# Shaping a minibinder against a SigE family sigma factor

## The starting design

The target is a SigE family RNA polymerase sigma factor from Catenulisporales, or possibly one domain of it. The binder is a helical miniprotein of 66 residues. Every structure and binding effect here is predicted by computation, not measured in a laboratory.

Target sequence: MHDEDKSDFEQFMAARWQPLVRAAYVLTGNQQDAEDIAQTALTNAYSAWPRIRKADDVTVYVHRILINVFRTARRRRRVLEVLTSAVPERRSTAASAASESLHDRDEVAQALAQLAPRQRAVIVLRYLEDLTEAQTAAVLGCSVGTVKSQASKALAKLRTLHPEVSPEVSPIPVRPHAEPREQVAR

Starting binder: GVEPYRRERRDIVAHAKTPTEAFLKLNFLHVQTMLAHRAAPEGEKPGYRELLAAIKQNKHEAQARQ

Folding the sequences together gives this model.
């Protein structure tokens, strides 16, 4: 009986390791922290496995664990900074993580790092993990309306951070005129 | 005690056919060892911390070979 539970969890963990590390990486910006968070999340999931396998929505349960581990790690770091009066300005490990993201992932991860943590979490859950708005709300403990508004604000900021808002933005969405470009020089 | 987890680590390293298999099995052992560490008496915790560090190192080695 418990051997089937272990086998089920092993299959779950094999499938979920990389996605969870990826999600944690975007949340933290640091590969080492991301692996630690994903490892802790999977450990907590194993401990709760009898409840998780009976849950109405396993995905929500597991992502709630991930988010809680992330929030706890973030809170501990902020407490440590206060107690030590340290302001961490050096980012040699984070700089390595940033340099690892030379391709499209790096650009996306850098853009997401500029979002507030709550907005970043909404984007990660909605678009990297493909959770619905309702699932995301359940994971974060907020309303669907909050998820929608945070996603909208996050996407607007991400559009600003990409240097090439498409110049082929054909004036098709130009409402009455085809020449919005006259205001460009302003 | 910690000895069953140490033996499992050695068994994984000795028997895994690929770096990917080793990594996945070491990940599961890492989960089990973290839980055992949390439950362990204080006198046993240093042995678990040493083992957790070894597992983490073996995971990084397996990843580098993938």
């Amino acid at each position: 009986m418990h051997d089937e539970d272990k086998s089920d969890f092993e299959q779950f963990m094999a499938a979920r390791w990389q996605p969870l590390v990826r999600a944690a990486y975007v949340l933290t910006g640091n590969q080492q922290d991301a692996e630690d968070i994903a490892q802790t999340a999977l450990t907590n999931a194993y401990s709760a496995w009898p409840r998780i396998r009976k849950a109405d929505d396993v995905t929500v349960y597991v992502h709630r664990i991930l988010i809680n581990v992330f929030r706890t790690a973030r809170r501990r770091r902020r407490v440590l900074e206060v107690l030590t009066s340290a302001v961490p300005e050096r980012r040699s490990t984070a700089a390595s993580a940033a340099s690892e993201s030379l391709h499209d992932r790096d650009e996306v991860a850098q853009a997401l790092a500029q979002l507030a943590p709550r907005q970043r979490a909404v984007i990660v859950l909605r678009y990297l993990e493909d959770l619905t708005e309702a699932q995301t709300a359940a994971v974060l403990g907020c309303s669907v309306g909050t998820v929608k508004s945070q996603a909208s604000k996050a996407l607007a900021k991400l559009r600003t951070l990409h240097p090439e808002v498409s110049p082929e933005v054909s004036p098709i969405p130009v409402r009455p005129h085809a020449e919005p470009r006259e205001q460009v020089a302003r | 005690g910690v000895e069953p987890y140490r033996r499992e680590r050695r068994d994984i390293v000795a028997h895994a056919k690929t770096p990917t298999e080793a990594f996945l099995k070491l990940n599961f052992l890492h989960v089990q060892t973290m839980l055992a560490h949390r439950a362990a008496p204080e006198g046993e915790k240093p042995g678990y911390r040493e083992l957790l560090a070894a597992i983490k190192q073996n995971k990084h080695e397996a990843q580098a070979r993938q």

The binder lies against a helical face of the target, mainly through its own helix 2. Binder residues Phe23, Leu24, Asn27 and Phe28 cover a patch that includes the target's Phe9, Met13, Ala14 and Trp17. Further along, His30, Val31, Met34, Leu35 and Arg38 meet the target stretch from Gln39 to Ser47. From helix 3, Lys56, Lys59 and His60 make polar contacts with the target's Asp36, Gln39 and Glu35, respectively.

Each round mutates the best design so far and is judged against it. Mutations always refer to the binder.

## Where helices 2 and 3 meet the target

Round 1 combines p.Met34Leu in helix 2 with p.Lys56Gln in helix 3. Met34 rests on the target's Gln39 and Thr43, and Lys56 forms a salt bridge with its Asp36. What do a branched side chain and a neutral amide do in their place?

Prediction: The pair is strongly disfavored by the calculation, and no reliable binding pose emerges. Altered packing, lost charge or both could be responsible.

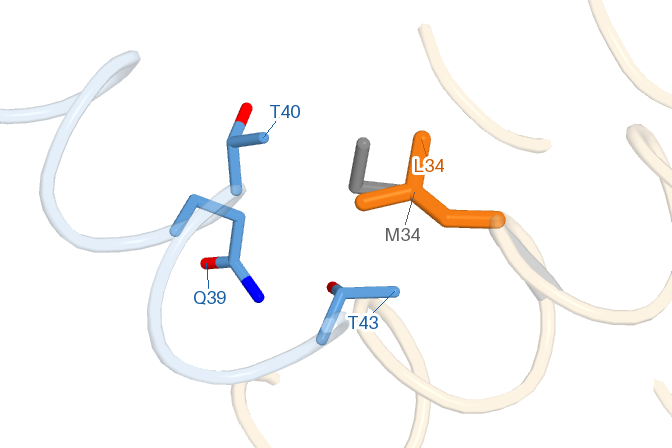
The p.Met34Leu variant, overlaid on the earlier pose, near target Gln39, Thr40 and Thr43, with the old side chain gray, the new one orange and target residues blue. These views use one predicted model apiece and draw its polar contacts as dashes; only those that persist from model to model count as bonds in the text.

Round 2 makes p.Lys59Ala in helix 3, where the lysine hydrogen bonds to the target's Gln39. How does a lone methyl group compare?

Prediction: Computed binding goes down sharply, and the binder's placement becomes uncertain. Alanine cannot make that hydrogen bond, which may help hold helix 3 in position.

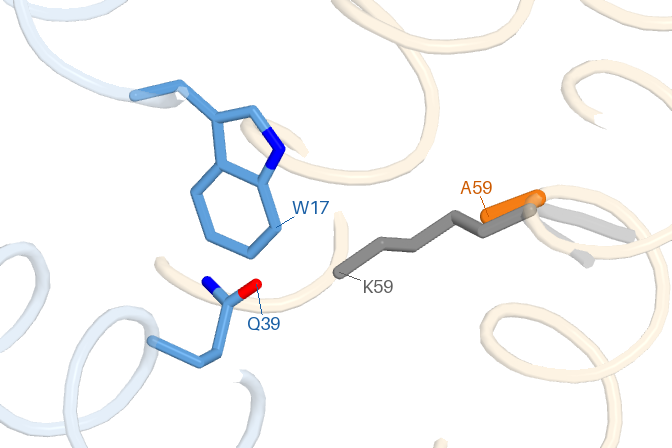
The p.Lys59Ala variant, overlaid on the earlier pose, with target Trp17 and Gln39.

Round 3 brings p.Asn27Val to helix 2. Asn27 lies against the target's Met13 and Trp17. What happens when a nonpolar residue faces these hydrophobic neighbors?

Prediction: The mutation is predicted to be very damaging, leaving no dependable pose. Valine branches close to the backbone, so its shape may suit neither the helix nor the available space.

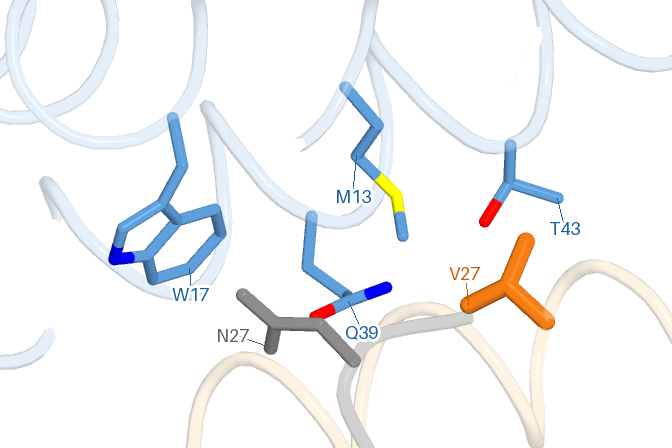
The p.Asn27Val variant, overlaid on the earlier pose, with target Met13, Trp17, Gln39 and Thr43.

Round 4 tests p.Lys56Glu, reversing the charge that pairs with the target's Asp36. How does the interface respond?

Prediction: This variant is far inferior by the score and cannot be placed with confidence. Repulsion between two carboxylates is a plausible contributor.

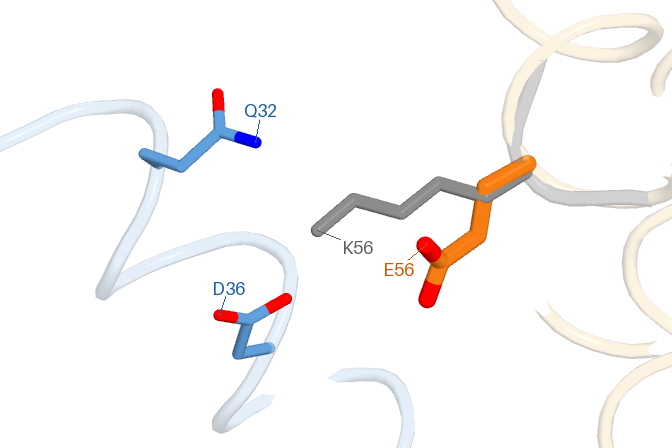
The p.Lys56Glu variant, overlaid on the earlier pose, with target Gln32 and Asp36.

Round 5 makes p.Met34Arg where methionine packs against the target's Gln39 and Thr43. What is the effect of a longer, charged side chain?

Prediction: Computed binding goes down, and the pose is unreliable. The bulky, charged tip may be hard to accommodate between the helices.

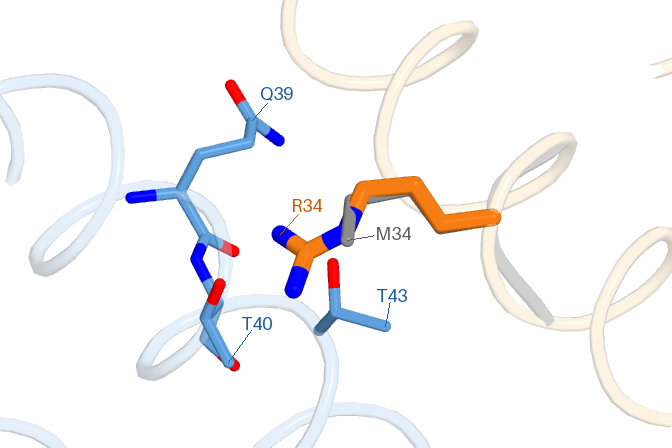
The p.Met34Arg variant, overlaid on the earlier pose, with target Gln39, Thr40 and Thr43.

Round 6 tries p.Met34Phe over the same target residues, Gln39 and Thr43. How does an aromatic ring fare?

Prediction: The calculation heavily disfavors it and finds no convincing pose. A rigid ring probably cannot adapt to this surface as methionine can.

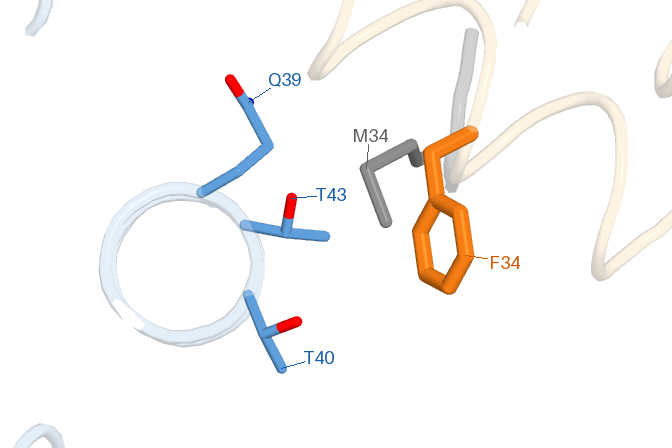
A close-up of p.Met34Phe with target Gln39, Thr40 and Thr43.

Round 7 introduces p.Arg38Gln in helix 2, where arginine hydrogen bonds to the target's Asn44. What follows from a shorter, neutral hydrogen-bonding group?

Prediction: The variant is inferior by the score, with no trustworthy pose. Glutamine may lack the reach to meet Asn44.

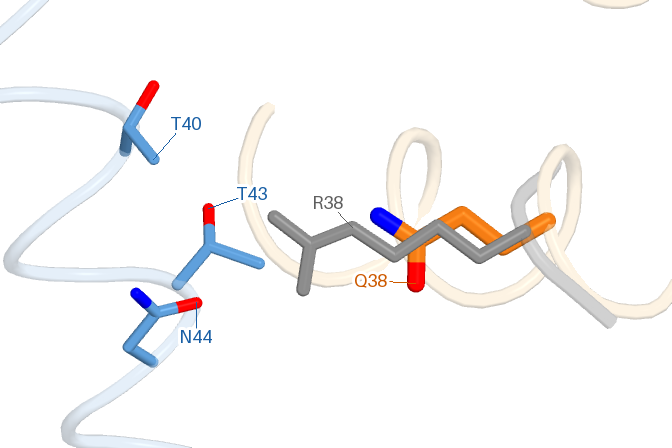
A close-up of p.Arg38Gln with target Thr40, Thr43 and Asn44.

Round 8 uses p.Arg38Tyr, again replacing the partner of the target's Asn44. How does a hydroxyl on a ring compare?

Prediction: Computed binding goes down steeply, and the pose is unresolved. Tyrosine is long but stiff, and may be unable to aim its hydroxyl at Asn44.

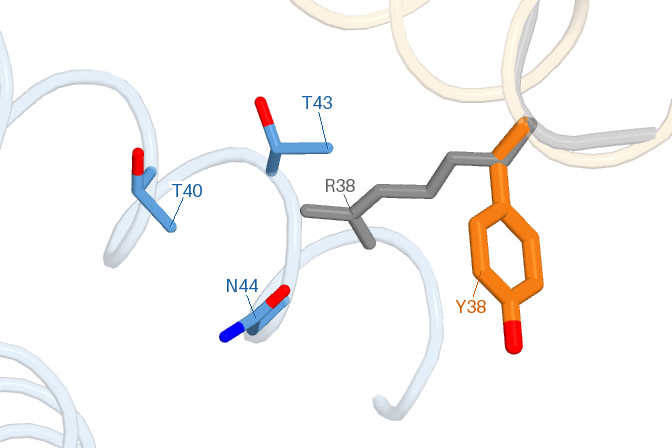
The p.Arg38Tyr variant, overlaid on the earlier pose, with target Thr40, Thr43 and Asn44.

Round 9 joins p.Asn27Val with p.His30Tyr in helix 2. Asn27 contacts the target's Met13 and Trp17, while His30 both packs against and hydrogen bonds to its Gln39. What do the two do together?

Prediction: They are predicted to be severely damaging, and no credible pose is found. Valine alone already has a large cost, so little can be concluded about the tyrosine.

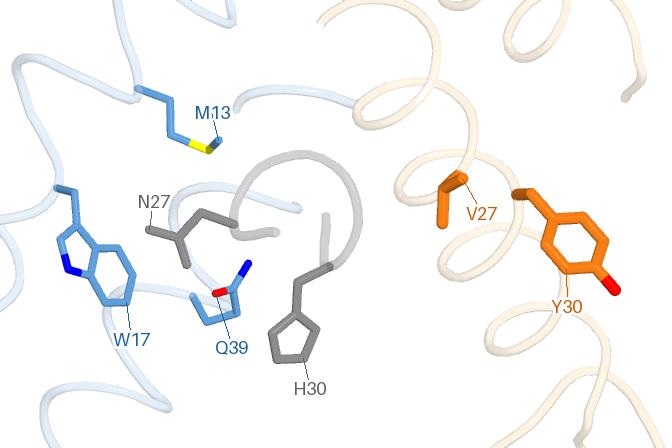
The p.Asn27Val and p.His30Tyr variant, overlaid on the earlier pose, with target Met13, Trp17 and Gln39.

## Helix 1 and helix 3

Round 10 makes p.Arg10Glu in helix 1, at a position with no persistent target contact. What does a charge reversal do here?

Prediction: It is favored by the calculation, and this variant becomes the best design so far. Glu10 has no persistent target contact either, so contacts do not explain the gain. It might stabilize helix 1 by offsetting the binder's nearby Arg6, Arg7 and Arg9.

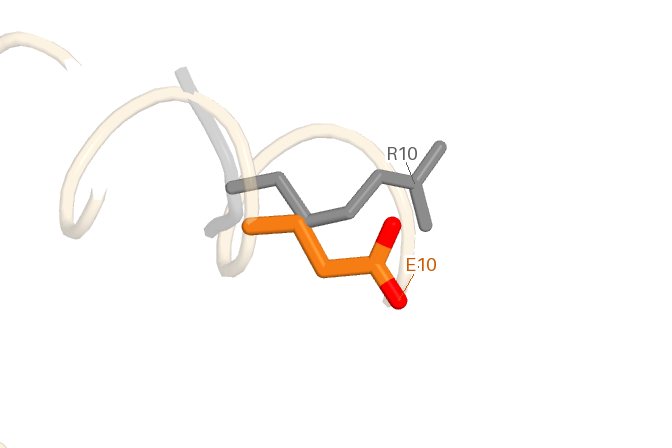
A close-up of p.Arg10Glu, with no target residue near enough to draw.

Round 11 adds p.Lys56Ala to the Glu10 design, removing the lysine that pairs with the target's Asp36. How does a small, uncharged residue perform?

Prediction: Computed binding goes down a long way, and the pose is in doubt. Alanine brings no repulsion, which suggests that the lysine itself contributes in this version of the binder.

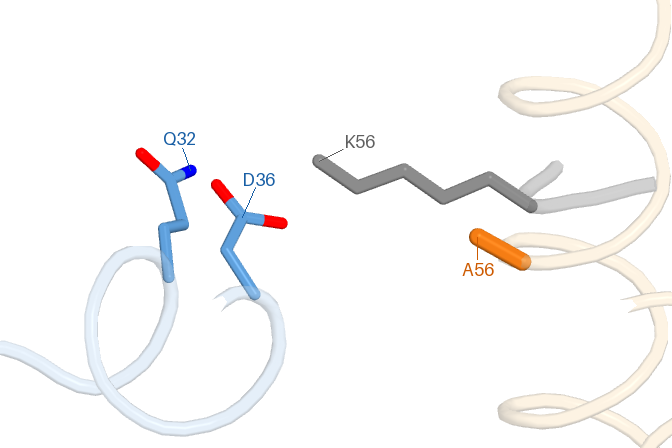
A close-up of p.Lys56Ala with target Gln32 and Asp36.

## Along helix 2

Round 12 pairs p.Phe28Asn with p.Arg38Ser. Phe28 nestles among the target's Lys6, Phe9, Glu10, Met13 and Tyr46, and Arg38 bonds to its Asn44. What happens with small polar residues at both sites?

Prediction: The combination is far inferior by the score and yields no reliable pose. It probably sacrifices both broad packing and a hydrogen bond, though their costs cannot be separated.

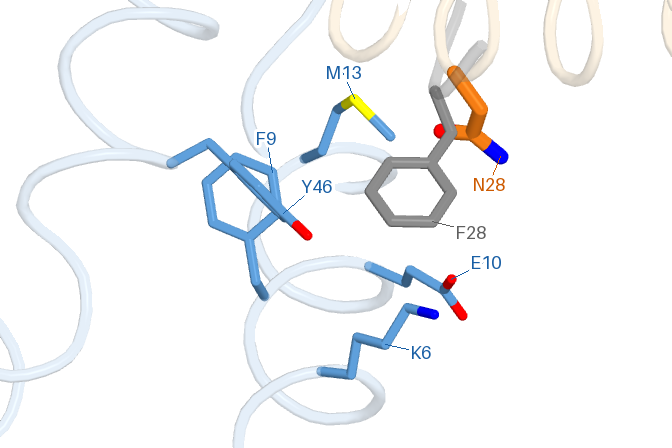
A close-up of p.Phe28Asn with target Lys6, Phe9, Glu10, Met13 and Tyr46.

Round 13 tries p.Leu24Arg, where leucine sits against the target's Ala14. How does a charged residue do at this nonpolar contact?

Prediction: The mutation is predicted to be advantageous and joins Glu10 in the best design so far. Arg24 still packs on Ala14, presumably through its hydrocarbon stem, while the binder's Phe28 loses touch with target Met13. The positive tip may suit the acidic target surface nearby, but it forms no salt bridge, so the cause is uncertain.

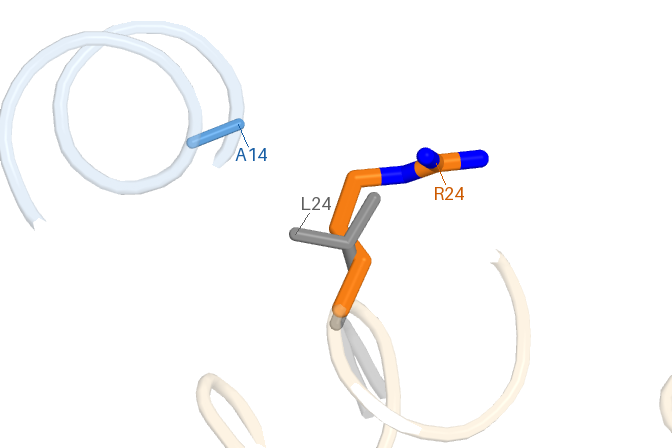
A close-up of p.Leu24Arg with target Ala14.

Round 14 makes p.Phe28Leu. The ring now contacts the target's Lys6, Phe9, Glu10 and Tyr46. How does a smaller hydrophobic residue compare?

Prediction: Computed binding goes down. Leu28 touches the target's Glu10, Met13 and Tyr46, but no longer Lys6 or Phe9. Binder Asn27 also loses target Trp17, and binder Val31 loses target Met13. The ring seems to fill this site better and help seat its neighbors.

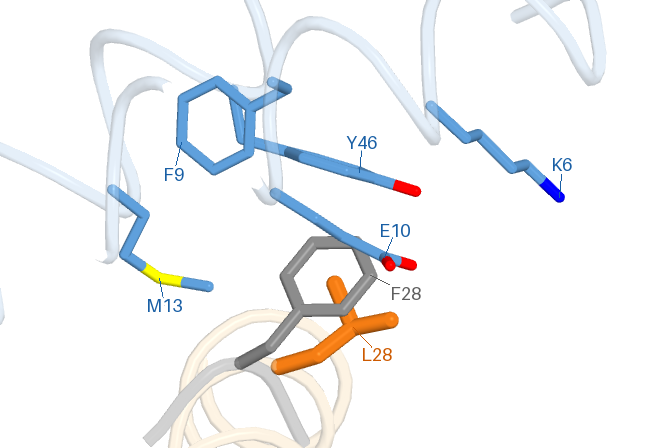
A close-up of p.Phe28Leu with target Lys6, Phe9, Glu10, Met13 and Tyr46.

Round 15 revisits p.Arg38Gln, now alongside the binder's Glu10 and Arg24. Arg38 still hydrogen bonds to the target's Asn44. What does glutamine do in this setting?

Prediction: It is strongly disfavored by the calculation. Gln38 only grazes the target's Thr43 and makes no bond to Asn44, which supports the idea that reach matters.

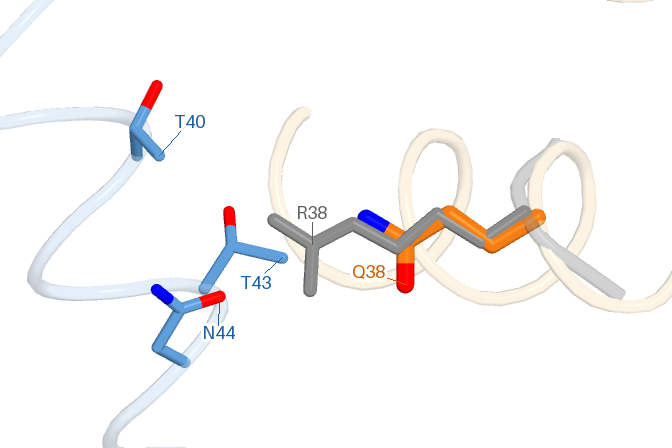
A close-up of p.Arg38Gln with target Thr40, Thr43 and Asn44.

Round 16 combines p.Met34Gln with p.Leu35Gly. Met34 lies on the target's Gln39 and Thr43, and Leu35 on its Tyr46 and Ser47. What comes of making one polar and removing the other's side chain?

Prediction: The pair is superior by the score, and both mutations are kept. Gln34 packs on Thr43, Gly35 just brushes it, and binder Lys56 loses its salt bridge to target Asp36. These contacts do not explain the gain. Less bulk might let helix 2 settle differently, but neither mutation can be credited alone.

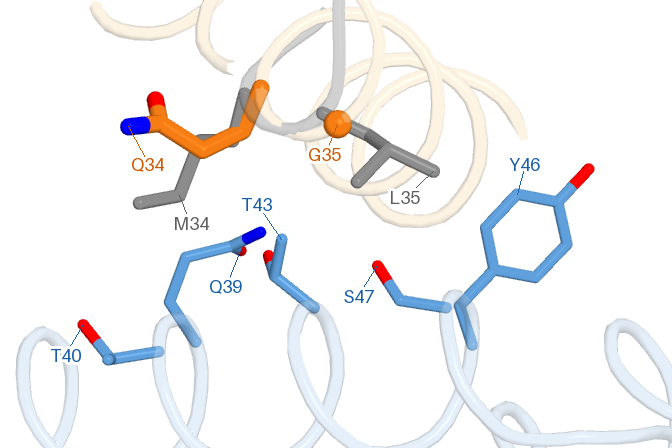
A close-up of p.Met34Gln and p.Leu35Gly with target Gln39, Thr40, Thr43, Tyr46 and Ser47.

## The whole interface

The best design overall carries p.Arg10Glu, p.Leu24Arg, p.Met34Gln and p.Leu35Gly. It is far superior to the start by the score, and its interface is predicted with confidence.

Final binder: GVEPYRREREDIVAHAKTPTEAFRKLNFLHVQTQGAHRAAPEGEKPGYRELLAAIKQNKHEAQARQ

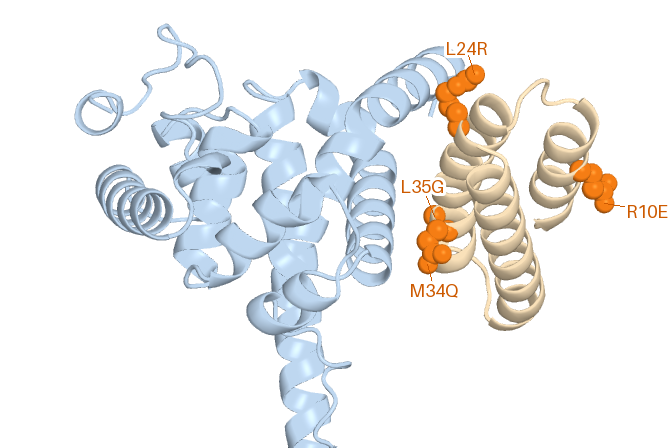
The final complex, with the target pale blue, the binder pale orange and side chains that differ from the start as orange spheres.

The predictions favor an interface carried by binder helix 2. They prefer aromatic Phe28 against the target's Lys6, Phe9, Glu10 and Tyr46, compact Asn27 against its Met13 and Trp17, and long, flexible Arg38 reaching its Asn44. Arginine is preferred to leucine over target Ala14, as is glutamate to arginine at binder position 10, away from the interface.

Other binder residues contribute contacts without having been tested alone. Phe23 packs on target Trp17, and Val31 on target Met13, Leu42, Thr43 and Tyr46. Gln32 hydrogen bonds to target Tyr46, and His30 to target Gln39.

Near the target's Thr43, the calculation favors slender, neutral Gln34 together with Gly35. In helix 3, it favors keeping Lys59 to bond with target Gln39. Lys56 is also preferred wherever it is tested, although its salt bridge is absent from the final model.

On the binder, the predictions argue against valine at 27, a smaller side chain at 28, arginine or phenylalanine at 34, glutamine or tyrosine at 38, glutamate or alanine at 56, and alanine at 59.